Student: What is the target here, and what kind of binder is being designed against it? These are the sequences I have.
Target sequence: MLASGAASAAPQPQRAAVDLDGDGTPDLATLTTTGDYTQRLEFTVRGVTTAVDLPGAPAPMRVTDIDGDGRQEVVVLETAGANTLWYGVWDYDGTGPRTLSTTDGEKLYLYEGGGVTTRLGYECADNSSGGRDLITLAALMDDNTSAMTYSGQRVLYEIHDGTAREVTTYTITSAPQDDPVLRTTPESCV
Starting binder sequence: DVQLVESGGGLVQAGGSLRVSCAASGRTSRINSMGWFRQAPGKEREFVAAIVFITGRTYYADSVKGRFTISRDSAKNTVYLQMNSLKPEDTAVYYCAASRRIVFDVESFKRHPRYWGQGTQVTVSS

A model of the two together, with the target as the first chain:
Amino acid sequence: MLASGAASAAPQPQRAAVDLDGDGTPDLATLTTTGDYTQRLEFTVRGVTTAVDLPGAPAPMRVTDIDGDGRQEVVVLETAGANTLWYGVWDYDGTGPRTLSTTDGEKLYLYEGGGVTTRLGYECADNSSGGRDLITLAALMDDNTSAMTYSGQRVLYEIHDGTAREVTTYTITSAPQDDPVLRTTPESCV
Amino acid sequence: DVQLVESGGGLVQAGGSLRVSCAASGRTSRINSMGWFRQAPGKEREFVAAIVFITGRTYYADSVKGRFTISRDSAKNTVYLQMNSLKPEDTAVYYCAASRRIVFDVESFKRHPRYWGQGTQVTVSS
């Protein structure tokens, strides 16, 4: 059997300088495509490489400091729907890549997109302790309205050691489509 | 703590209709969506339908669109699944599920249910 020797060369790995352990010296995050919808995230910290396999197709990694504590994270696109993007958030727990999770252990994805019928996003806000809180937005177009209004929530999370604790939920009720409450600034997490 | 109790399952002939219901109790103020999954013997649990409380938006699996309707009562703590034009392949245990999150598509409900009922059997004879 001829191997398809014309199979595309594997895309070059993406590399990002990331302070994963908070020591002020950049570590290395590497994201490699391993198949059509599979990829591998590697963290190299003090010469030791650890890894996790992920779903997803090539997209640029984002480097963030979501809780503002100097330990950076990477944000990796893991699923793309028709109008939605699903990002996993990965930090280093001292032994390898760890996904951001809620206090009940559920993986917390960050979302963007939504097309006409949905507004999704995330951002960070400075908190009174000198760090940051994570805010997520999910709002849906109201049914049967010509005014194109949206209802949903913004959820504020405190992040500690890769765990997101829901602190406050802000309800959005019939916001008009241009209301700033329906937008987020993910750059605020950088 | 949220508890979900299904009712209304049973035996029905193909082409018939059945309505199952799910009542939520306990700390229900944070439930933002509810829905239904089903599991036939030897198969994986599959999504059926969901409804988002704040907007009333609904989602359906392709296999049930046009035949099944999810709704909720004005009390906000009970959802119904009206199943019409039933087929033998609809035979399954139907599970109610609830989530604290705003669901924006089928995948988001599939990944985020936090509370589950015990299930109610629906059997469709040919």

Tutor: The target is a VCBS repeat-containing protein from Amycolatopsis, and the sequence may be just one domain of it. The binder is a nanobody, a single antibody domain that makes contact mostly through its three variable loops, CDR1, CDR2 and CDR3. We number residues sequentially along each chain as shown. Every structure and every outcome we discuss is computed, not measured in a laboratory, so whether any design really binds is unknown.

Student: What does the target offer at the site?

Tutor: Three kinds of surface. The target's Trp86, Tyr111 and Leu120, with Thr84 and Thr118, form a largely nonpolar, partly aromatic patch. Beside it, the target's Ala138, Leu140, Met141, Ser151, Gly152 and Gln153 mix nonpolar side chains with hydrogen-bonding groups. The target's Asp104, Glu106, Asp142 and Glu166 add negative charge. The starting design is our first baseline.

Student: Let me begin in CDR2. What impact does the replacement Arg57Gln have on binding strength?

Tutor: Predicted binding strength decreases, by a large margin, so the baseline stays. In the baseline, the binder's Arg57 hydrogen-bonds to the backbone of the target's Thr117 and Met141 and lies against Leu140. Gln57 has no dependable modelled position. Gln is polar but shorter and uncharged, which probably makes it a poor stand-in for Arg.

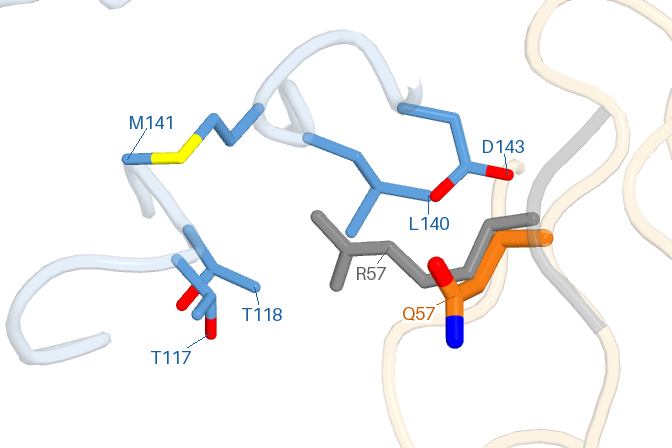
Close-up of Arg57Gln, with the old side chain in gray, the new one in orange and the target's Thr117, Thr118, Leu140, Met141 and Asp143 in blue. Only one of the repeated predictions is pictured each time, with dashes for its possible hydrogen bonds; a bond that most other predictions lack is treated as absent in the text.

Student: Now CDR3. For binding to the target, is Arg111Ala an upgrade or a downgrade?

Tutor: A predicted upgrade, and it becomes the new baseline. The binder's Arg111 packs against the target's Trp86 and Tyr109 and hydrogen-bonds to Tyr109. Ala111 keeps only the contact with Trp86. The contacts alone don't explain the gain, since some are lost. They show only that a small nonpolar side chain can still sit against Trp86.

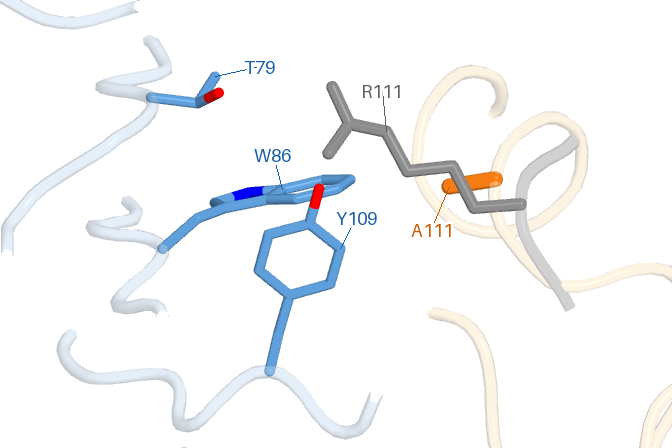
Close-up of Arg111Ala beside the target's Thr79, Trp86 and Tyr109.

Student: The next design combines Asn32Leu in CDR1, Ile54His in CDR2, and Phe104Lys and Ser108Leu in CDR3. What consequence does the set have for binding?

Tutor: Binding is predicted to become much weaker, and the baseline is kept. Before the change, the binder's Asn32 hydrogen-bonds to the target's Gln153, Ile54 rests on Ser151 and Gly152, Phe104 fills the patch of Thr84, Trp86, Tyr111, Thr118 and Leu120, and Ser108 touches Trp86. None of the new side chains can be placed with confidence. A charged Lys in that nonpolar patch is a likely problem, but the replacements come together, so the blame can't be divided.

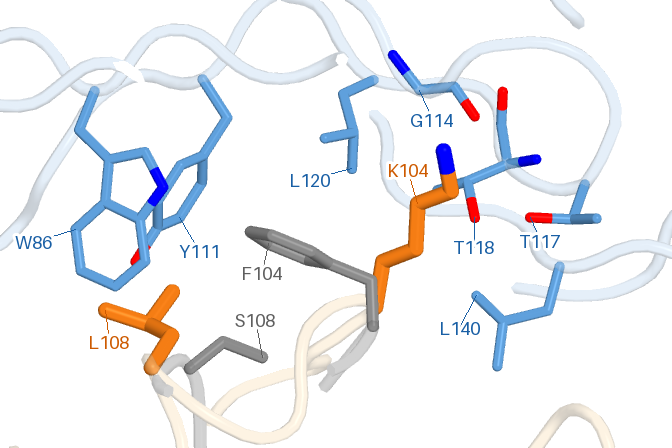
Close-up of Phe104Lys and Ser108Leu laid onto the earlier design's pose, near the target's Trp86, Tyr111, Gly114, Thr117, Thr118, Leu120 and Leu140.

Student: Back in CDR2, what impact does Val52Met have on binding strength?

Tutor: Predicted binding strength drops sharply, so the design is not carried forward. The binder's Val52 packs against the target's Leu140, and Met52 keeps no lasting contact with the target. Nearby, the binder's Phe104 picks up Leu140 while Thr55 loses Ser151. Met is longer than Val, so a lack of room is a reasonable inference.

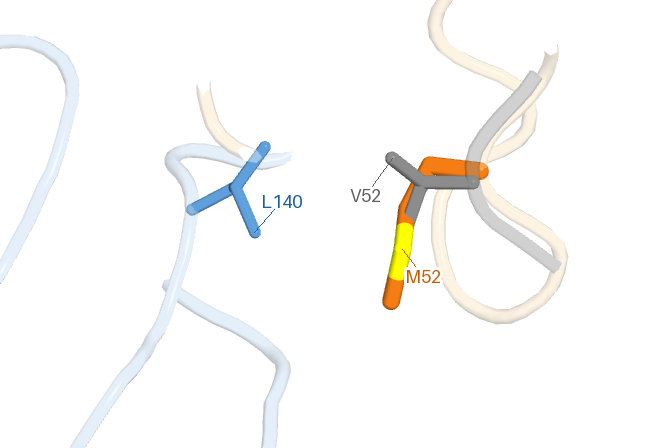
Close-up of Val52Met beside the target's Leu140.

Student: Is the pair Arg30Asn, in CDR1, and Phe104Asp, in CDR3, an upgrade or a downgrade?

Tutor: A downgrade, and a large one by the prediction; the baseline stands. The binder's Arg30 has only a marginal contact with the target's Glu166, whereas Phe104 covers the patch around Trp86, Tyr111 and Leu120. Neither new residue settles into a reliable modelled position. The negative charge of Asp probably suits that nonpolar patch badly, though the pair doesn't isolate it.

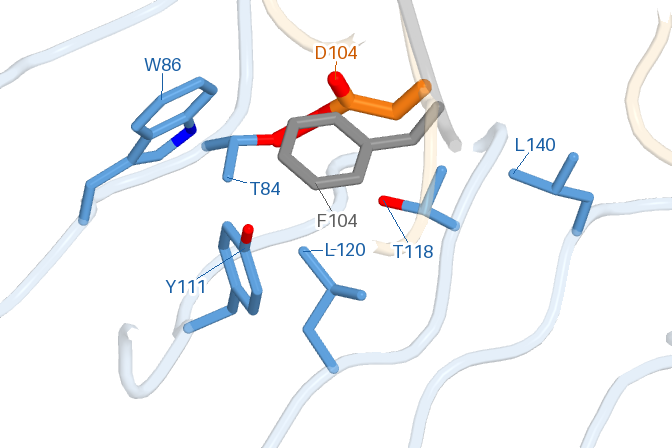
Close-up of Phe104Asp near the target's Thr84, Trp86, Tyr111, Thr118, Leu120 and Leu140.

Student: Position 57 again, this time with a nonpolar side chain. What consequence does Arg57Met have for binding?

Tutor: Binding is predicted to become much weaker, and Arg57 stays in the baseline. The binder's Arg57 hydrogen-bonds to the backbone of the target's Thr117 and Met141 and packs on Leu140. Met57 only grazes Leu140 and Met141. Met is flexible and nonpolar but lacks the charged, hydrogen-bonding group of Arg, which is the likely loss.

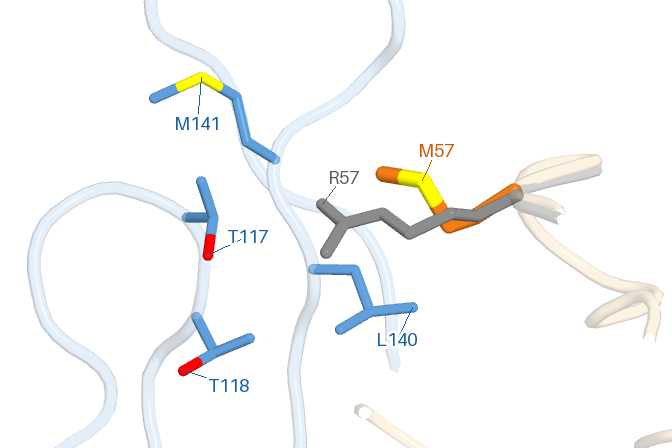
Close-up of Arg57Met beside the target's Thr117, Thr118, Leu140 and Met141.

Student: The next set is Asn32Leu in CDR1 with Arg101Lys, Ala111Arg and Tyr115Trp in CDR3. What impact does it have on binding strength?

Tutor: Predicted binding strength falls by a large margin, and the baseline is unchanged. The binder's Asn32 hydrogen-bonds to the target's Gln153, Arg101 forms salt bridges with Glu106 and Glu166, and Ala111 touches Trp86. Tyr115 has no lasting contact. The model can't place any of the replacements securely. Leu32 can't offer the side-chain hydrogen bond that Asn does, which may contribute, but the set separates nothing.

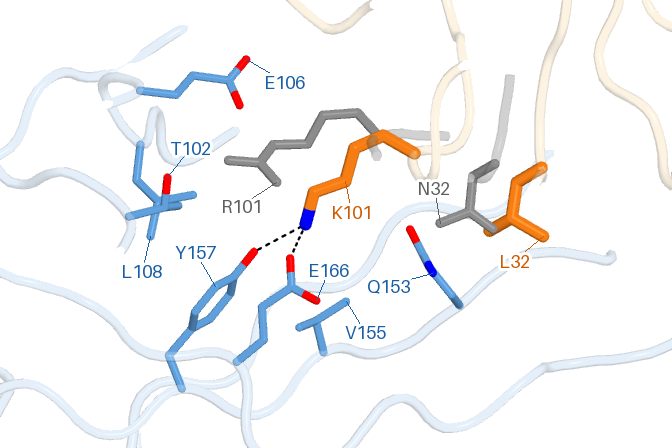
Close-up of Arg101Lys and Asn32Leu near the target's Thr102, Glu106, Leu108, Gln153, Val155, Tyr157 and Glu166.

Student: Ser108 sits near an aromatic residue of the target. Is Ser108Phe an upgrade or a downgrade?

Tutor: It is predicted to be a marked downgrade, so Ser108 remains. The binder's Ser108 touches the target's Trp86. Phe108 keeps that contact and adds Tyr111, while the binder's Ile54, over in CDR2, loses Gly152. More aromatic contact at this spot doesn't bring a better prediction. The bulk of Phe may cost more than it gives.

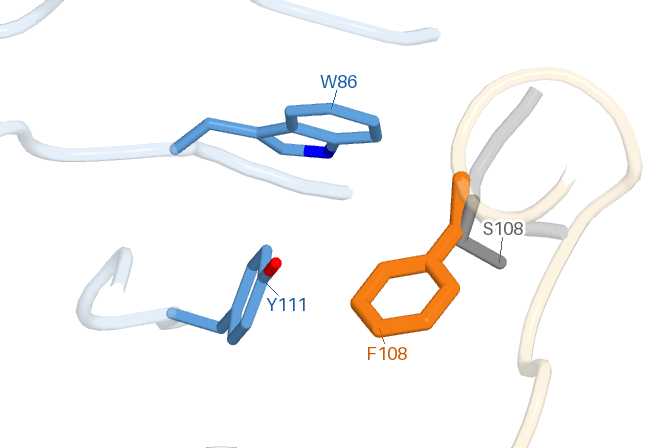
Close-up of Ser108Phe beside the target's Trp86 and Tyr111.

Student: Next come four CDR3 replacements together: Arg101Lys, Phe104Lys, Glu107Asp and Ser108Asn. What consequence do they have for binding?

Tutor: Binding is expected to become much weaker, and the baseline holds. The binder's Arg101 bridges to the target's Glu106 and Glu166, Phe104 covers the nonpolar patch, and Glu107 and Ser108 both lie against Trp86. None of their replacements has a trustworthy modelled position. Lys101 and Asp107 keep the original charges, so the charge introduced at position 104 is a plausible culprit, though not a proven one.

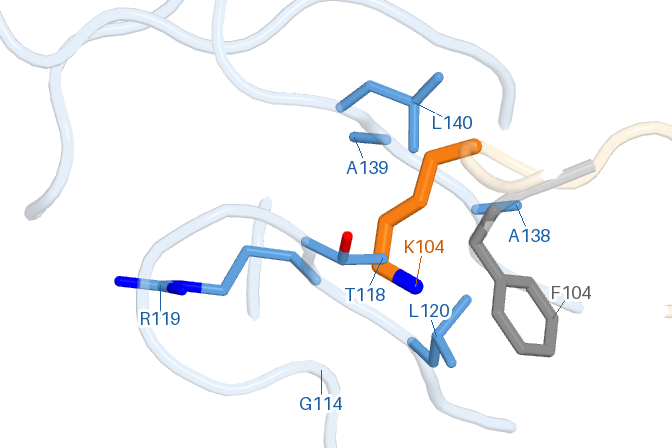
Close-up of Phe104Lys laid onto the earlier design's pose, near the target's Gly114, Thr118, Arg119, Leu120, Ala138, Ala139 and Leu140.

Student: What impact does Arg30Lys in CDR1 with His112Arg in CDR3 have on binding strength?

Tutor: Predicted binding strength decreases greatly, and neither replacement is kept. The binder's Arg30 only brushes the target's Glu166, and Lys30 has no lasting contact. His112 hydrogen-bonds to the target's Glu106 and Tyr111 and packs on Glu106, whereas Arg112 barely reaches Glu106. Positive charge near a Glu sounds favorable, so charge alone evidently doesn't replace what His does here. The pair still leaves the cause unassigned.

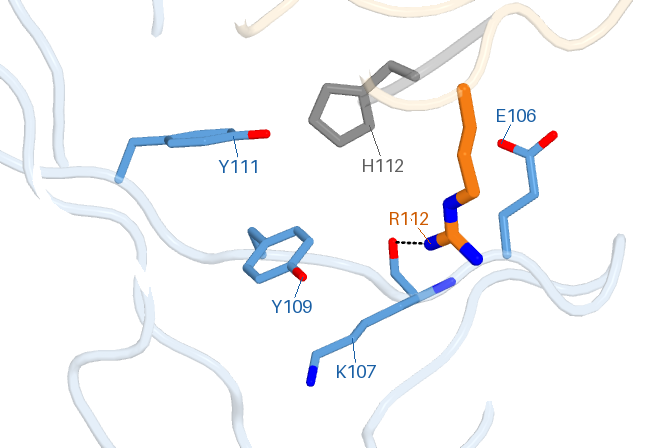
Close-up of His112Arg near the target's Glu106, Lys107, Tyr109 and Tyr111.

Student: Phe104Tyr keeps the aromatic ring and adds a hydroxyl. Is it an upgrade or a downgrade?

Tutor: A downgrade, again predicted to be large, so Phe104 stays. The binder's Phe104 packs against the target's Thr84, Trp86, Tyr111, Thr118 and Leu120, and Tyr104 has no reliable modelled position. This is a single replacement, so the result belongs to position 104. The likely reason is the polar hydroxyl, placed where the surroundings are mostly nonpolar.

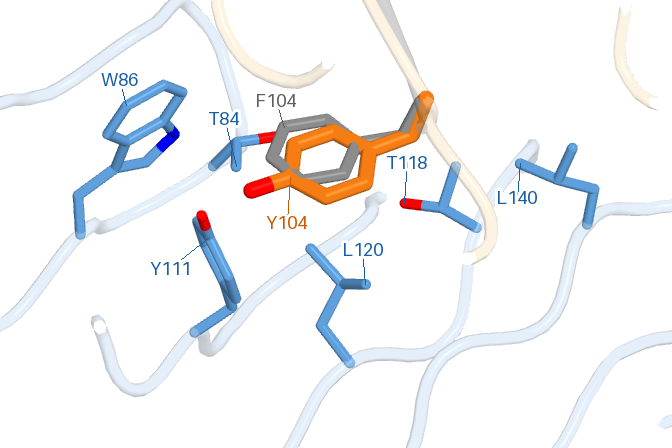
Close-up of Phe104Tyr near the target's Thr84, Trp86, Tyr111, Thr118, Leu120 and Leu140.

Student: Nearby in CDR3, what consequence does Ile102Trp have for binding?

Tutor: Binding is predicted to become far weaker, and the baseline keeps Ile102. That residue of the binder packs against the target's Ala138, Leu140, Gly152 and Gln153. The model finds no convincing position for Trp102. Both side chains are largely nonpolar, so the much greater size of Trp is the likelier difficulty.

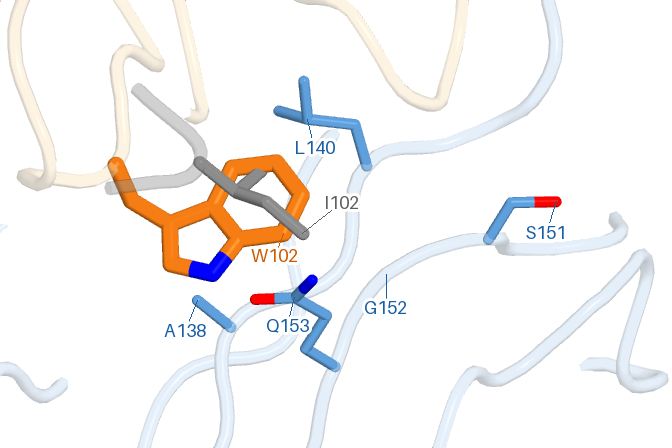
Close-up of Ile102Trp near the target's Ala138, Leu140, Ser151, Gly152 and Gln153.

Student: What impact does Arg30Lys in CDR1, paired with Thr55Asn in CDR2, have on binding strength?

Tutor: Predicted binding strength increases, and this design becomes the baseline. The binder's Thr55 packs on the target's Ser151. Asn55 instead hydrogen-bonds to the backbone of the target's Leu140 and Met141 and to Asp142. Lys30 gives up Arg30's marginal touch on Glu166, and the binder's His112 no longer packs on Glu106. The amide of Asn55 is the likelier source of the gain, but neither replacement is tested alone.

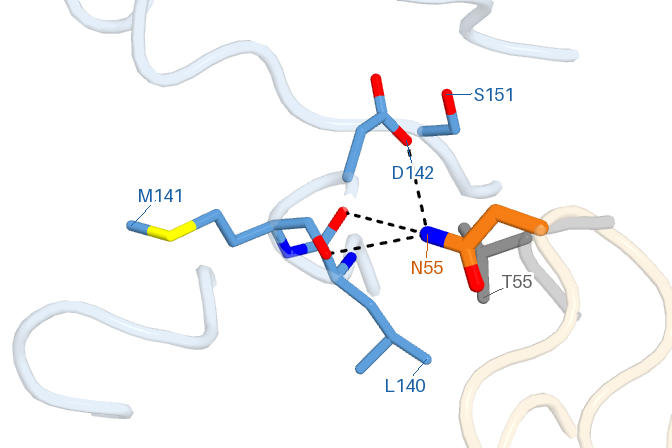
Close-up of Thr55Asn beside the target's Leu140, Met141, Asp142 and Ser151.

Student: Now two reductions in size, Ile54Val in CDR2 and Ser108Gly in CDR3. Are they an upgrade or a downgrade?

Tutor: A predicted downgrade, clear but not among the large ones, so the baseline stays. Val54 keeps Ile54's contacts with the target's Ser151 and Gly152, while Gly108 has only a faint contact with Trp86. Elsewhere in the binder, Asn55 loses its bond to the backbone of Leu140, and His112 loses its hydrogen bonds to Glu106 and Tyr111. Ser99 gains a hydrogen bond to Glu106, and Arg100 gains packing on Thr102 and Asp104. Gly has no side chain to hold Trp86, a possible factor within an unseparated pair.

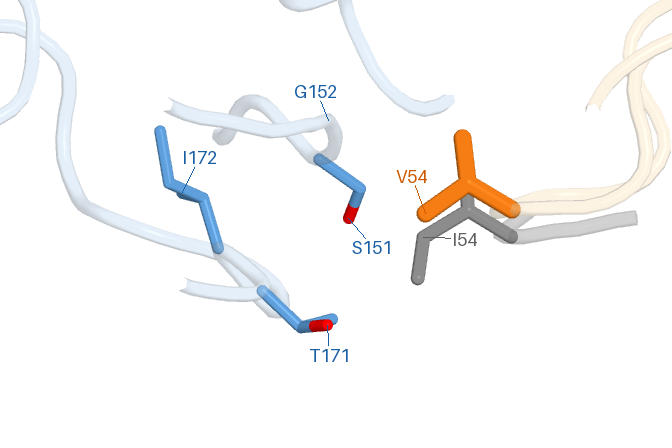
Close-up of Ile54Val near the target's Ser151, Gly152, Thr171 and Ile172.

Student: Arg57Lys in CDR2 keeps a positive charge, and it comes with Ile102Thr in CDR3. What consequence does the pair have?

Tutor: Binding is predicted to become much weaker, so neither is carried forward. In this baseline, the binder's Arg57 packs on the target's Leu140, hydrogen-bonds to the backbone of Met141 and bridges to Asp143. Lys57 keeps Leu140 and Asp143 but loses the Met141 bond. Thr102 keeps only Leu140 from Ile102's contacts. The binder's Asn55 also loses its bond to Leu140's backbone, Arg100 its salt bridge with Asp104, and Phe104 its contact with Thr118, though Phe104 gains Leu140. The smaller, more polar Thr probably covers this surface less well, but the effects of the pair can't be separated.

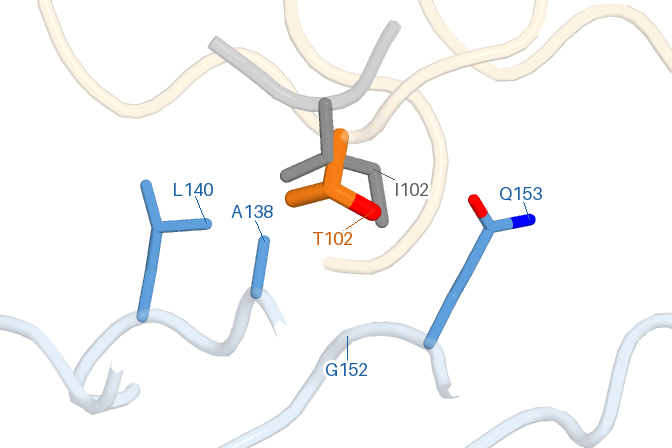
Close-up of Ile102Thr near the target's Ala138, Leu140, Gly152 and Gln153.

Student: Next are Val52Ala and Gly56Asp in CDR2, with Val103Pro and Pro113Val in CDR3. What impact do they have on binding strength?

Tutor: Predicted binding strength increases, and all four enter the baseline. Ala52 has only a slight contact with the target's Leu140, where Val52 packed, but the binder's Ile54 now packs there. Position 103 stays marginal to Leu140, and positions 56 and 113 have no lasting contact before or after. The contacts don't clearly explain the gain, and it can't be assigned to any one replacement.

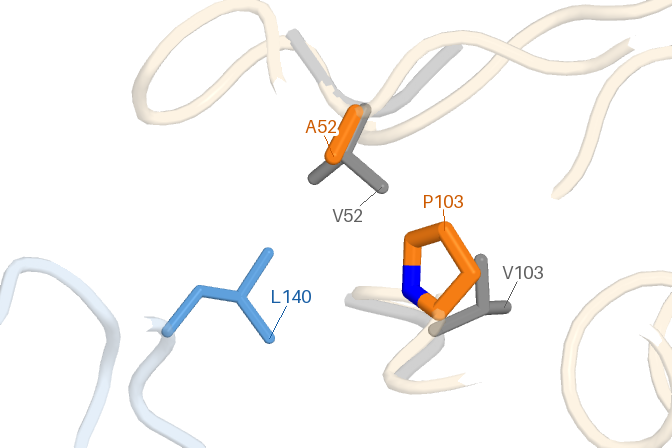
Close-up of Val52Ala and Val103Pro beside the target's Leu140.

Student: Is Pro103Met with Phe104Ile, both in CDR3, an upgrade or a downgrade?

Tutor: A downgrade by the prediction, though not a drastic one, and the baseline is kept. Met103 stays marginal to the target's Leu140, as Pro103 is. Ile104 keeps Tyr111 and Leu120 and gains Leu140, but loses Thr84, Trp86 and Thr118. The binder's Ile102 gains Ala138, while Arg57 loses its bond to Thr117's backbone and its packing on Leu140, and Arg100 loses its salt bridge with Glu166. Ile is nonpolar but has no aromatic ring, which may be why it covers the patch less fully.

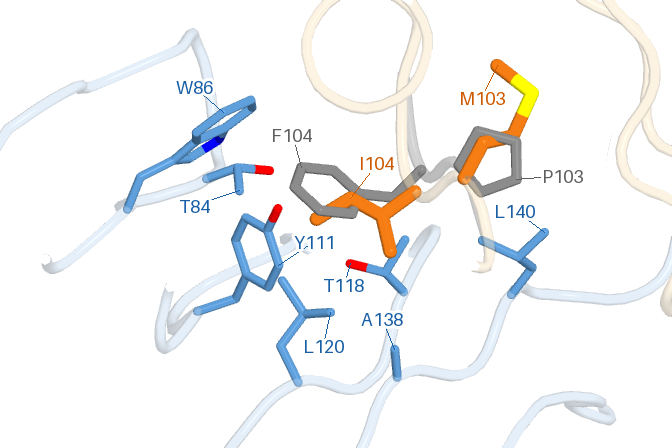
Close-up of Phe104Ile and Pro103Met near the target's Thr84, Trp86, Tyr111, Thr118, Leu120, Ala138 and Leu140.

Student: What consequence does the set Ile54Ala and Asn55Ser in CDR2, with Ser108Met and Ala111Met in CDR3, have for binding?

Tutor: Binding is predicted to become much weaker, and the baseline stays. Ala54 keeps the target's Ser151 and Gly152 but loses Leu140. Ser55 packs on Leu140 but loses Asn55's hydrogen bonds to the backbone of Leu140 and Met141 and to Asp142. Met108 touches Trp86 and gains Tyr111, and Met111 keeps Trp86. The binder's Arg57 loses its bond to Thr117's backbone. The lost polar contacts at position 55 may matter most, but the set doesn't isolate them.

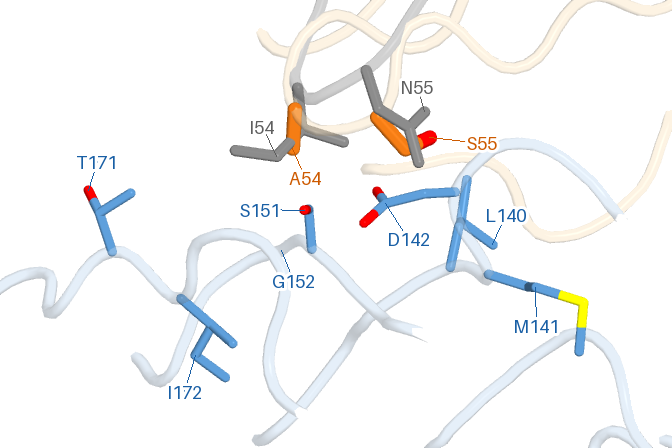
Close-up of Asn55Ser and Ile54Ala near the target's Leu140, Met141, Asp142, Ser151, Gly152, Thr171 and Ile172.

Student: So which design stands at the end?

Tutor: The one with Val52Ala, Gly56Asp, Val103Pro and Pro113Val, built on the earlier Arg111Ala, Arg30Lys and Thr55Asn. It is predicted to bind far better than the starting design. In its final model, Lys30 also forms a salt bridge with the target's Glu166.
Final binder sequence: DVQLVESGGGLVQAGGSLRVSCAASGRTSKINSMGWFRQAPGKEREFVAAIAFINDRTYYADSVKGRFTISRDSAKNTVYLQMNSLKPEDTAVYYCAASRRIPFDVESFKAHVRYWGQGTQVTVSS

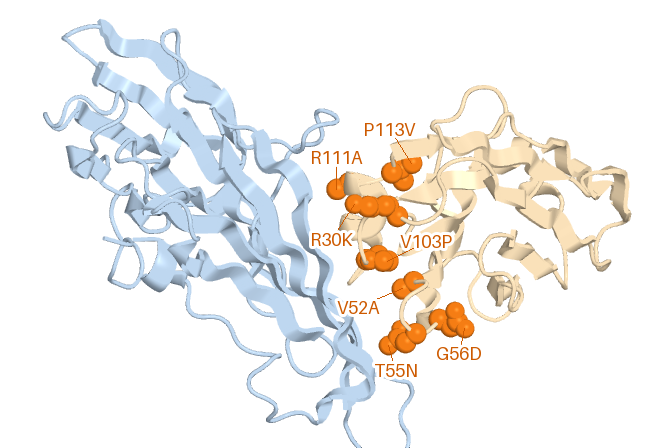
The whole final complex, with the target in pale blue, the binder in pale orange and the side chains that differ from the start as orange spheres.

Student: What does this target want from a binder?

Tutor: The predictions favor Phe at position 104, against the target's Trp86, Tyr111 and Leu120. Tyr alone fares much worse there, and the designs carrying Lys, Asp or Ile also fall. At position 57 they favor Arg, which combines charge with hydrogen bonds to the target's backbone; Gln and Met each fail alone, and Lys fails alongside another replacement. Position 102 suits a mid-sized nonpolar residue such as Ile. Trp is much worse, and Thr is doubtful because it is tested only in a pair.

Student: And the smaller or more polar positions?

Tutor: Position 108 favors a small Ser over Phe, with Gly and other residues seen only in losing combinations. Position 111 favors Ala over the original Arg. Position 52 disfavors Met, while Ala is accepted within a winning set. Asn55 looks valuable for its hydrogen bonds, and Asn32, His112 and Arg101 seem worth keeping, though the evidence for all of these comes from combined replacements. Arg100 and Arg114 face the target's acidic residues and are never varied, so their importance is only inferred from charge. Overall, the predictions favor a nonpolar aromatic side chain in the patch, hydrogen-bonding side chains along the target's Leu140 and Met141, and positive charge near its acids. They advise against charge or an added hydroxyl at position 104, and against bulk at positions 52, 102 and 108.